# Shaping an antibody Fv against a Pelagibacterium response regulator receiver domain-containing protein

Target sequence: MDVSAGMLAGKRVLVVEDEVMIAYDVAASLTEAGALVVGPCTTVEQAYTVAQTEEIDVALLDVDVAGREVFPVAEVLDRRRIAFMFYTGRPQRERLTADFAHAPVCTKPVRLETLVEALAVLARVPA

Starting Fv, numbered sequentially along each chain: VH: QVQLQQWGAGLLKPSETLSLTCGVYGESLSGYIWSWVRQPPGKRLEWIGEIRYRRNPLYHPSLKSRVTISLDMSKNQFSLNLTSVTAADTAVYFCARGGLLEGLGFHPWGQGTLVTVSS VL: DIQMTQSPSFVSASVGDRVTITCRASQGIGSMFAWYQQKPGKAPKLVIYAADKLQSGVPSRFSGSGSGTEFTLTISSLQPEDFATYYCQHFYLTTSFGQGTKLEIK

Co-folded model of the target and the binder:
């Protein structure tokens, strides 16, 4: 792993993304940084169940997941005090600024190293 | 335009507690990392610790036993307490804003507060 | 802890000179890296963030490069207001600063 190796060592990272190539690239980069990837989850229903039950240190959420908005998943993560960020092609959504101003929003596309670094910052202290 | 203003007592005796406050104007505390940094006279910048909304603070290991950093969301302020001070704690203390994304660097900074611990 | 080592510790230079300052990290830190300028009696001022991105309001004669363990700050044509102390900083897991490089007029 390049300069990002070890940044997420031992961290459990939830990925919610329905685009197969994006999900694979993100998961590979996270794994190379030492993360234990939870998912990738490709539907809001799958992600909702996982967010309620699994051990998660930090999460990466696409806003639009298989035709549904991810916000119910973000609400579960907030209640559990699990840090998360959004990675989306459509960042201009009222819910992001109204209800989730405390979560960073990253507009697709960015370099995968940028995502790994952001997730590492979010995960660097426990709830 | 975001501004940080800091205040607190600048002259302490050994064993007292240093207490500084940083007020944040022009934006909310959520969404950023809020840090304290100090600089002993003529020496390098030394990171003390940081805090983020709804997260436990993170402290430099050498100071962890004596330092507390807190947020006050209602006043849009964050604070530093450092207990049991000695002459080695004499420094200019700065608050600073760090980012979670492309703003990893600290910007802006507070104006600085010289804290002198007399012997 | 990650140690940040700057070189040189001291530079004596003239207006118009090209100056390069180096910072090395004791282990890889990606691009989680920044440069600051500090003048006496003032707070540090962010110059470069994310290793190579110029902070808003900073003159284009400043540039940063590097990733991993070795990073550089370059001033392409030194101006009188650039005489200051420069610090590097990493953000990998925790954060810490280099020891500084003092840039003085020759």
């Amino acid at each position: 792993m390049d300069v990002s190796a070890g940044m997420l060592a031992g961290k459990r990272v939830l990925v919610v993304e329905d685009e197969v190539m994006i999900a694979y690239d993100v998961a590979a980069s996270l794994t190379e940084a030492g993360a234990l990837v939870v998912g990738p989850c490709t539907t809001v229903e799958q992600a909702y169940t996982v967010a309620q039950t699994e051990e998660i240190d930090v999460a990466l959420l696409d806003v639009d997941v298989a035709g549904r908005e991810v916000f119910p998943v973000a609400e579960v993560l907030d209640r559990r005090r699990i840090a998360f960020m959004f990675y989306t092609g459509r960042p201009q959504r009222e819910r992001l600024t109204a209800d989730f101003a405390h979560a960073p929003v990253c507009t697709k596309p960015v370099r995968l190293e940028t995502l790994v670094e952001a997730l590492a910052v979010l995960a660097r202290v426990p709830a | 335009q975001v501004q940080l203003q800091q205040w607190g007592a600048g002259l302490l005796k050994p064993s007292e507690t240093l207490s500084l406050t940083c007020g944040v104007y022009g934006e909310s505390l959520s969404g950023y990392i809020w840090s304290w940094v100090r600089q002993p006279p003529g020496k390098r910048l030394e990171w003390i610790g940081e805090i983020r909304y709804r997260r436990n603070p993170l402290y430099h290991p050498s100071l962890k036993s004596r330092v507390t950093i807190s947020l006050d969301m209602s006043k849009n302020q964050f604070s530093l307490n450092l207990t049991s001070v000695t002459a080695a704690d004499t420094a200019v203390y700065f608050c600073a804003r760090g980012g979670l994304l492309e703003g990893l660097g600290f910007h802006p900074w507070g104006q600085g507060t010289l804290v002198t611990v007399s012997s | 802890d990650i140690q940040m080592t700057q070189s040189p510790s001291f530079v004596s230079a003239s207006v118009g000179d090209r100056v390069t300052i180096t910072c090395r990290a004791s282990q890889g830190i990606g691009s989680m890296f920044a440069w600051y300028q500090q003048k006496p009696g003032k707070a540090p001022k962010l110059v470069i963030y994310a290793a190579d991105k110029l902070q808003s309001g900073v003159p284009s004669r400043f540039s940063g490069s590097g990733s991993g363990t070795e990073f550089t700050l370059t001033i392409s044509s030194l101006q009188p207001e650039d005489f200051a102390t420069y610090y590097c900083q990493h953000f990998y897991l925790t954060t810490s600063f280099g020891q500084g490089t003092k840039l003085e007029i020759k």

All structures and binding outcomes here are computed predictions, untested by experiment.

## Heavy S30 to L, heavy I33 to M and light Y92 to I

Do three simultaneous changes, S to L at heavy position 30, I to M at heavy 33 and Y to I at light 92, weaken predicted binding? Yes, severely, and the starting Fv remains the working design.

Heavy S30 originally rests against target H102, and heavy I33 grazes target V121. Light Y92 lies against target M7 and hydrogen bonds to the backbone of G6, which an isoleucine side chain cannot do. The variant has no reliable placement, however, and no single change can be blamed.

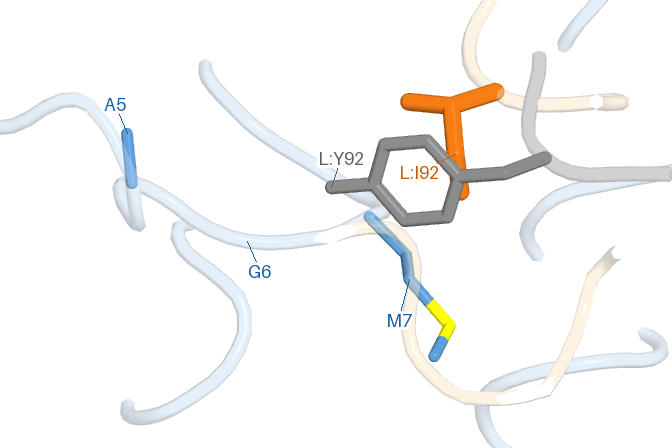
Y to I at light 92 near target G6 and M7, with the old side chain gray, the new one orange and target residues blue. Dashes in these pictures mark polar contacts in a single prediction; the description keeps to bonds found in a majority of the models.

## Heavy R52 to Y

What does R to Y at position 52, in heavy CDR-H2, do to predicted binding? It weakens it, so the change is set aside.

Both side chains touch target L122. Nearby, heavy L100 trades L122 for target V121, heavy L58 loses target V125, and heavy R55 picks up target P126. The rigid ring may unsettle its neighbors in this setting.

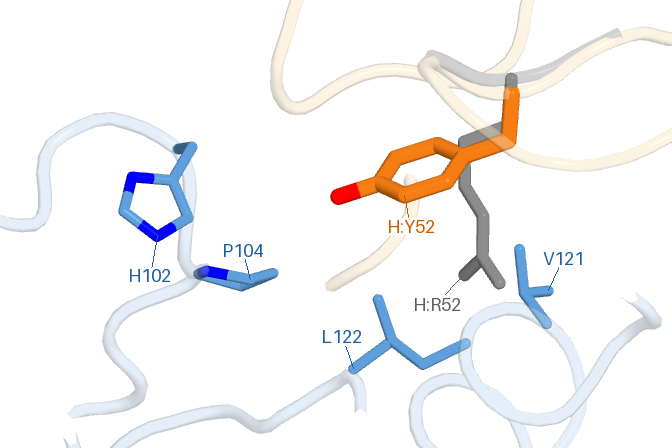
R to Y at heavy 52, overlaid near target H102, P104, V121 and L122.

## Heavy G31 to S

Does G to S at position 31, in heavy CDR-H1, reduce predicted affinity? Yes, it does, and glycine stays.

Glycine only brushes target A101 and H102. Serine adds a hydrogen bond to the A101 backbone, and some contacts form elsewhere, but heavy S30 loses H102. Even a small side chain may displace this loop.

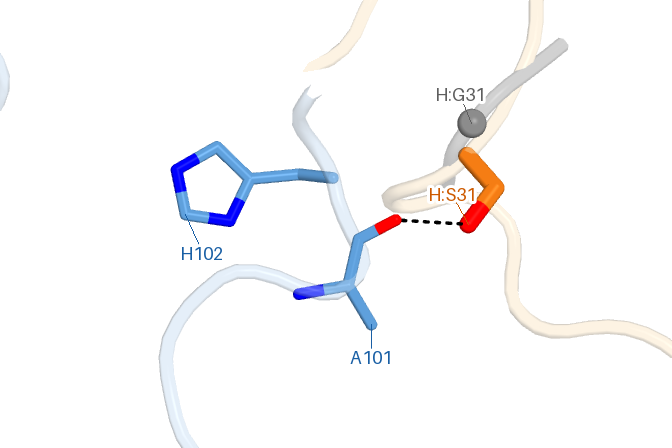
G to S at heavy 31 beside target A101 and H102.

## Light M32 to L

Would M to L at position 32, in light CDR-L1, make the modelled binding worse or better? Better, and the change enters the working design.

Leucine keeps methionine's contacts with target M7 and E117 and also reaches V121, while light S31 gains a hydrogen bond to E117. The branched side chain probably fits this largely nonpolar patch more snugly, outweighing the contacts that heavy N56 and L58 lose with the target's tail.

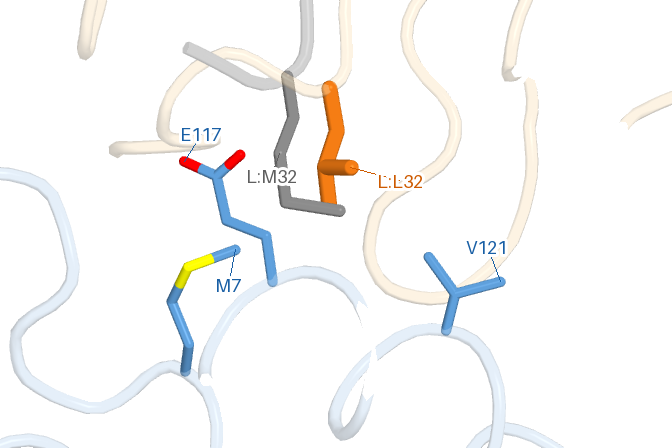
M to L at light 32 among target M7, E117 and V121.

## Heavy I33 to F, light G30 to H and light L32 to Y

Imagine the working design with I to F at heavy position 33, G to H at light 30 and L to Y at light 32. How does its predicted affinity compare? It is far lower, and none of these is kept.

Before the changes, heavy I33 grazes target V121, light G30 skims target V3, M7 and E117, and light L32 sits against M7, E117 and V121. Three bulky rings could crowd this surface, but the variant yields no trustworthy complex to inspect.

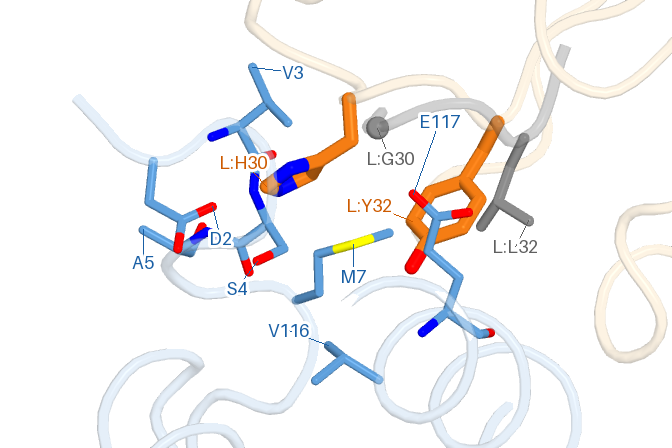
L to Y at light 32 and G to H at light 30, overlaid near target V3, M7 and E117.

## Heavy R55 to E

Does R to E at position 55, in heavy CDR-H2, compromise predicted binding? Yes, and the working design is unchanged.

Arginine touches target A83 and hydrogen bonds to the I82 backbone. Glutamate keeps only the A83 contact, though heavy L58 gains target V125 and P126. A negative charge is probably ill suited to nonpolar side chains and backbone carbonyls, with target D78 nearby.

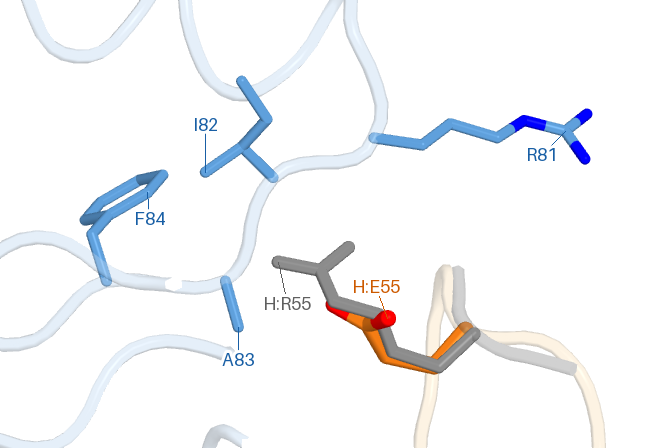
R to E at heavy 55 near target R81, I82 and A83.

## Heavy L104 to F

Does L to F at position 104, in heavy CDR-H3, weaken predicted binding? No, it strengthens it, and F104 is carried forward.

Leucine scarcely reaches target V121, whereas the larger ring settles against it. Heavy R55 also gains a salt bridge to target D78 and a backbone hydrogen bond to R81. The benefit could be local or come from this wider adjustment.

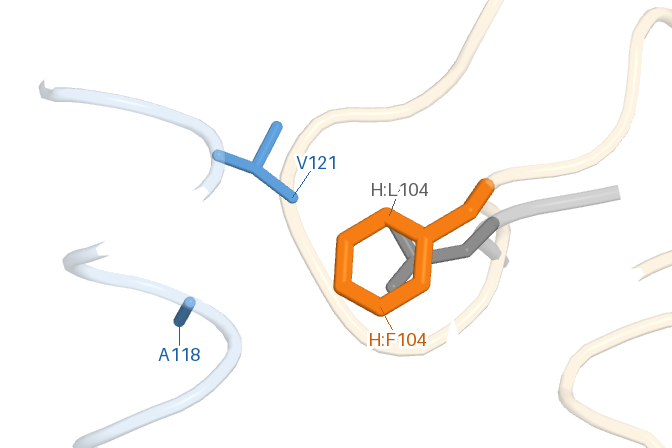
L to F at heavy 104 near target A118 and V121.

## Light G30 to L

What does G to L at position 30, in light CDR-L1, do to predicted binding? It weakens it drastically, so glycine remains.

Glycine passes lightly over target M7 and E117; with leucine, the Fv finds no convincing placement. The loop may need glycine's small size or backbone freedom. This also suggests that histidine here could have contributed to the earlier triple change's collapse.

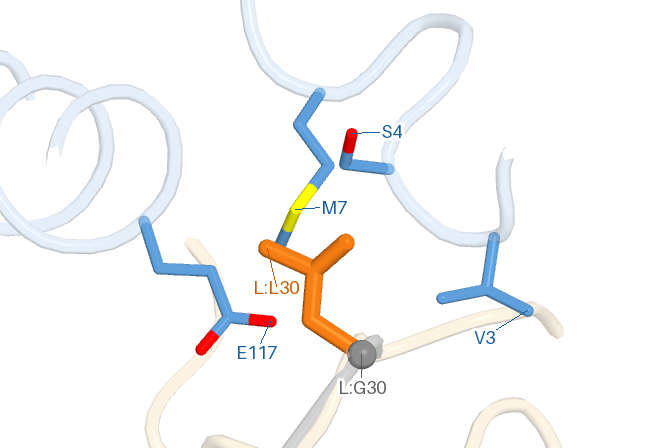
G to L at light 30, overlaid near target V3, M7 and E117.

## Light S31 to N

Does S to N at position 31, in light CDR-L1, reduce predicted affinity? Yes, and serine is retained.

Serine hydrogen bonds to target E117 through both backbone and side chain. Asparagine makes only glancing contact, and heavy N56 loses its hydrogen bond to target R81. The longer amide apparently cannot reproduce the short hydroxyl's geometry.

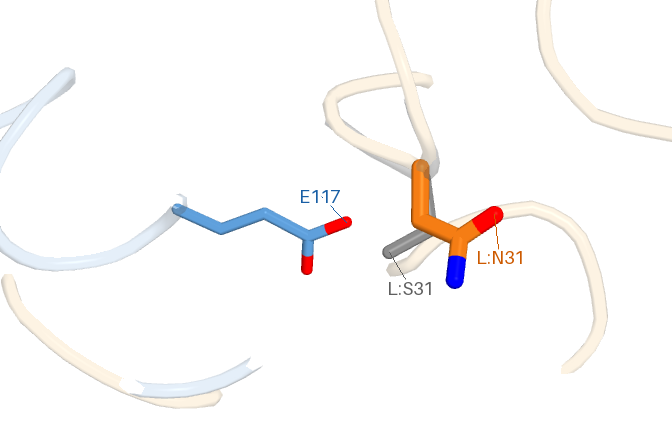
S to N at light 31 beside target E117.

## Light L93 to Y

Would L to Y at position 93, in light CDR-L3, make the modelled binding worse or better? Worse, so leucine stays.

Both residues bond to target R124 through their backbone. Tyrosine adds a hydrogen bond to the target G6 backbone, and heavy R52 gains contact with target L122. These additions leave the decline unexplained.

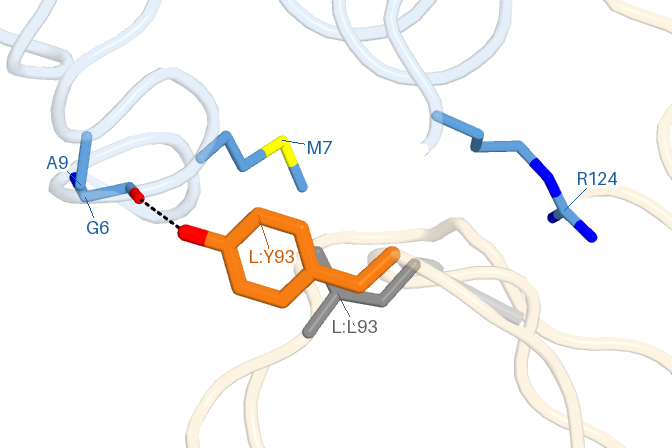
L to Y at light 93 near target G6, M7 and R124.

## Heavy R54 to T, light I29 to E and light L32 to V

Suppose the working design takes R to T at heavy position 54, I to E at light 29 and L to V at light 32. How does its predicted affinity compare? It is much lower, and all three are dropped.

Threonine cannot form heavy R54's salt bridge with target D78. Glutamate puts a charge where light I29 brushes target M7, and valine shortens the side chain spanning target M7, E117 and V121. Any could matter, and no dependable complex emerges to separate them.

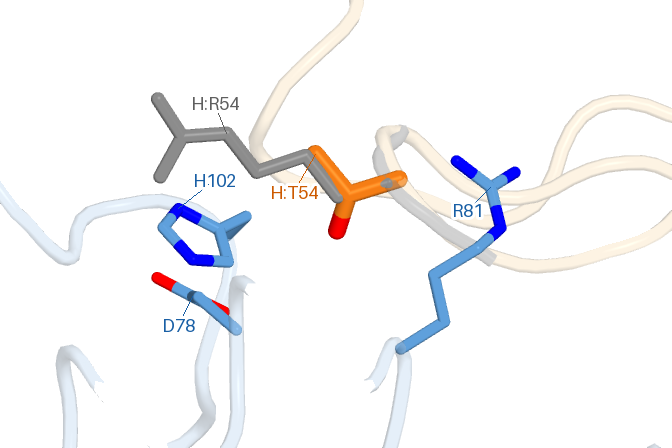
R to T at heavy 54, overlaid near target D78, R81 and H102.

## Heavy R55 to Y

Does R to Y at heavy position 55 compromise predicted binding? No, it improves it, and Y55 joins the working design.

Arginine has a salt bridge to target D78, hydrogen bonds to R81 and I82, and contacts with I82 and A83. Tyrosine gives up those polar bonds and lies against target R81, A83 and V125, while heavy R54 takes over the backbone bond to R81. With glutamate's result in mind, this patch seems to prefer a broad, uncharged ring.

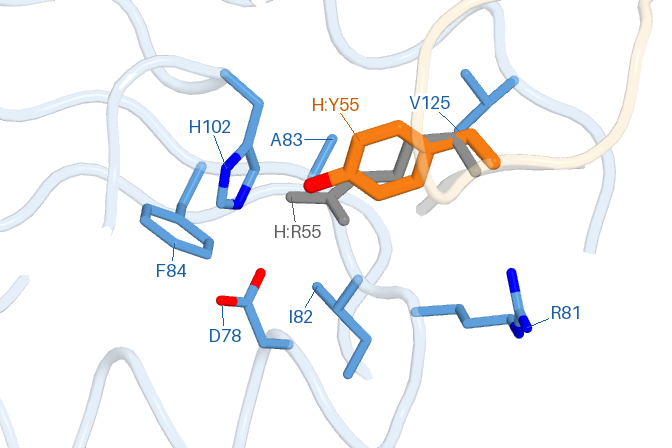
R to Y at heavy 55 among target D78, R81, A83 and V125.

## Heavy R52 to Y, L100 to I and F104 to K

Do three heavy chain changes, R to Y at position 52, L to I at 100 and F to K at 104, weaken predicted binding? No, they strengthen it, and all are carried forward.

Heavy R52 touches target V125; tyrosine instead lies against H102 and L122 and hydrogen bonds to the H102 backbone. Heavy I100 keeps target P104 and L122 and adds V121, which heavy F104 had covered. Heavy K104 makes no consistent target contact. Since Y52 alone was unfavorable earlier, its effect may depend on its neighbors, but this step credits only the combination.

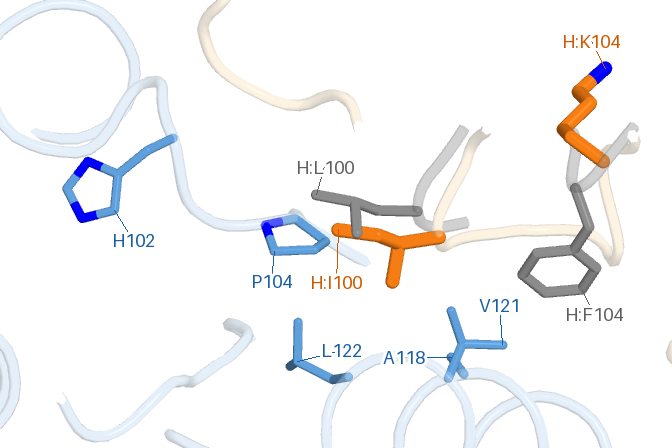
L to I at heavy 100 and F to K at heavy 104 near target P104, V121 and L122.

## Heavy I100 to L

What does returning I to L at heavy position 100 do to predicted binding? Nothing notable, and the working design keeps isoleucine.

Leucine holds target P104 but lets go of V121 and L122, apparently at little cost. The previous gain therefore probably comes from heavy Y52, K104 or both.

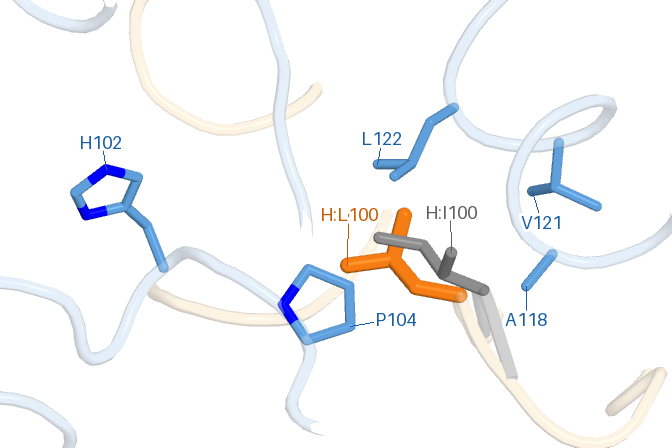
I to L at heavy 100 near target P104, V121 and L122.

## Heavy Y55 to R

Does restoring arginine, Y to R at heavy position 55, reduce predicted affinity? Yes, so tyrosine stays.

Both residues touch target R81, I82, A83 and V125. Arginine adds hydrogen bonds to R81, and heavy R54 regains its salt bridge with target D78. The contacts alone do not explain the loss, though burying a flexible, charged side chain may cost more than those bonds repay.

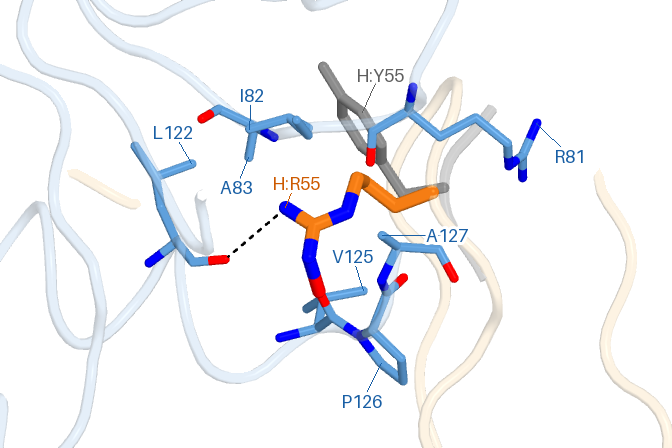
Y to R at heavy 55 among target R81, I82, A83 and V125.

## Heavy G31 to D

Would G to D at heavy position 31 make the modelled binding worse or better? Far worse, and glycine is kept.

Glycine brushes target A101 and H102, while aspartate grazes only A101. Heavy N56 loses target P126, although heavy R54 and light L93 gain contacts. As with serine, a side chain seems unwelcome here, and charge may add to the penalty.

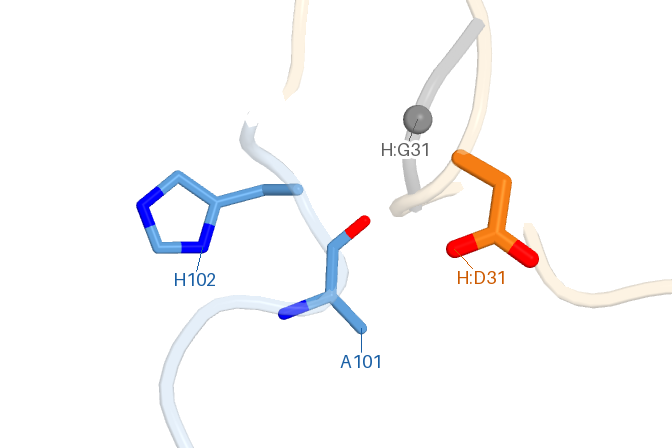
G to D at heavy 31 beside target A101 and H102.

## What this target wants from a binder

The best design carries heavy Y52, Y55, I100 and K104 and light L32. It is predicted to bind far better than the starting Fv, with a confidently modelled interface.

Final sequence: VH: QVQLQQWGAGLLKPSETLSLTCGVYGESLSGYIWSWVRQPPGKRLEWIGEIYYRYNPLYHPSLKSRVTISLDMSKNQFSLNLTSVTAADTAVYFCARGGILEGKGFHPWGQGTLVTVSS VL: DIQMTQSPSFVSASVGDRVTITCRASQGIGSLFAWYQQKPGKAPKLVIYAADKLQSGVPSRFSGSGSGTEFTLTISSLQPEDFATYYCQHFYLTTSFGQGTKLEIK

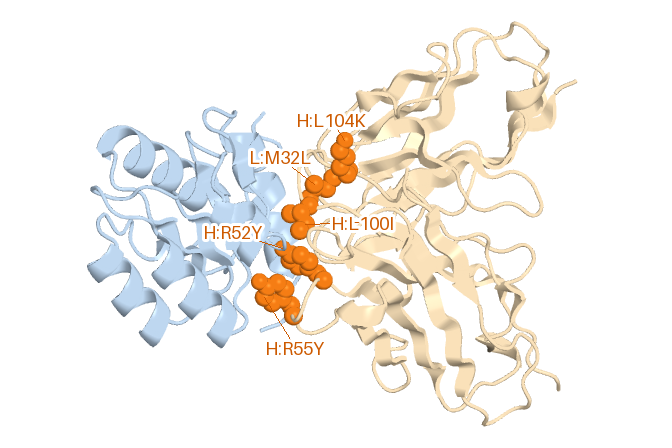
The final complex, with the target pale blue, the binder pale orange and side chains that differ from the start as orange spheres.

The predictions favor nonpolar coverage of the target's exposed hydrophobic patches: leucine at light 32 against M7 and V121, tyrosine at heavy 55 across R81 to A83 and V125, and either isoleucine or leucine at heavy 100 against P104. Heavy Y52, against target H102 and L122, is favored only in the later setting that includes heavy K104.

Among polar contacts, they favor serine at light 31 for target E117. The model also retains heavy E50's salt bridge to target R124 and light Y92's hydrogen bonds to the backbone of target G6 and M7, though neither residue is changed alone.

They argue against replacing the glycines at heavy 31 and light 30, putting a charge at heavy 55, or placing tyrosine at light 93. An extra hydrogen bond is not reason enough for a change, since several variants gain one and still lose predicted affinity.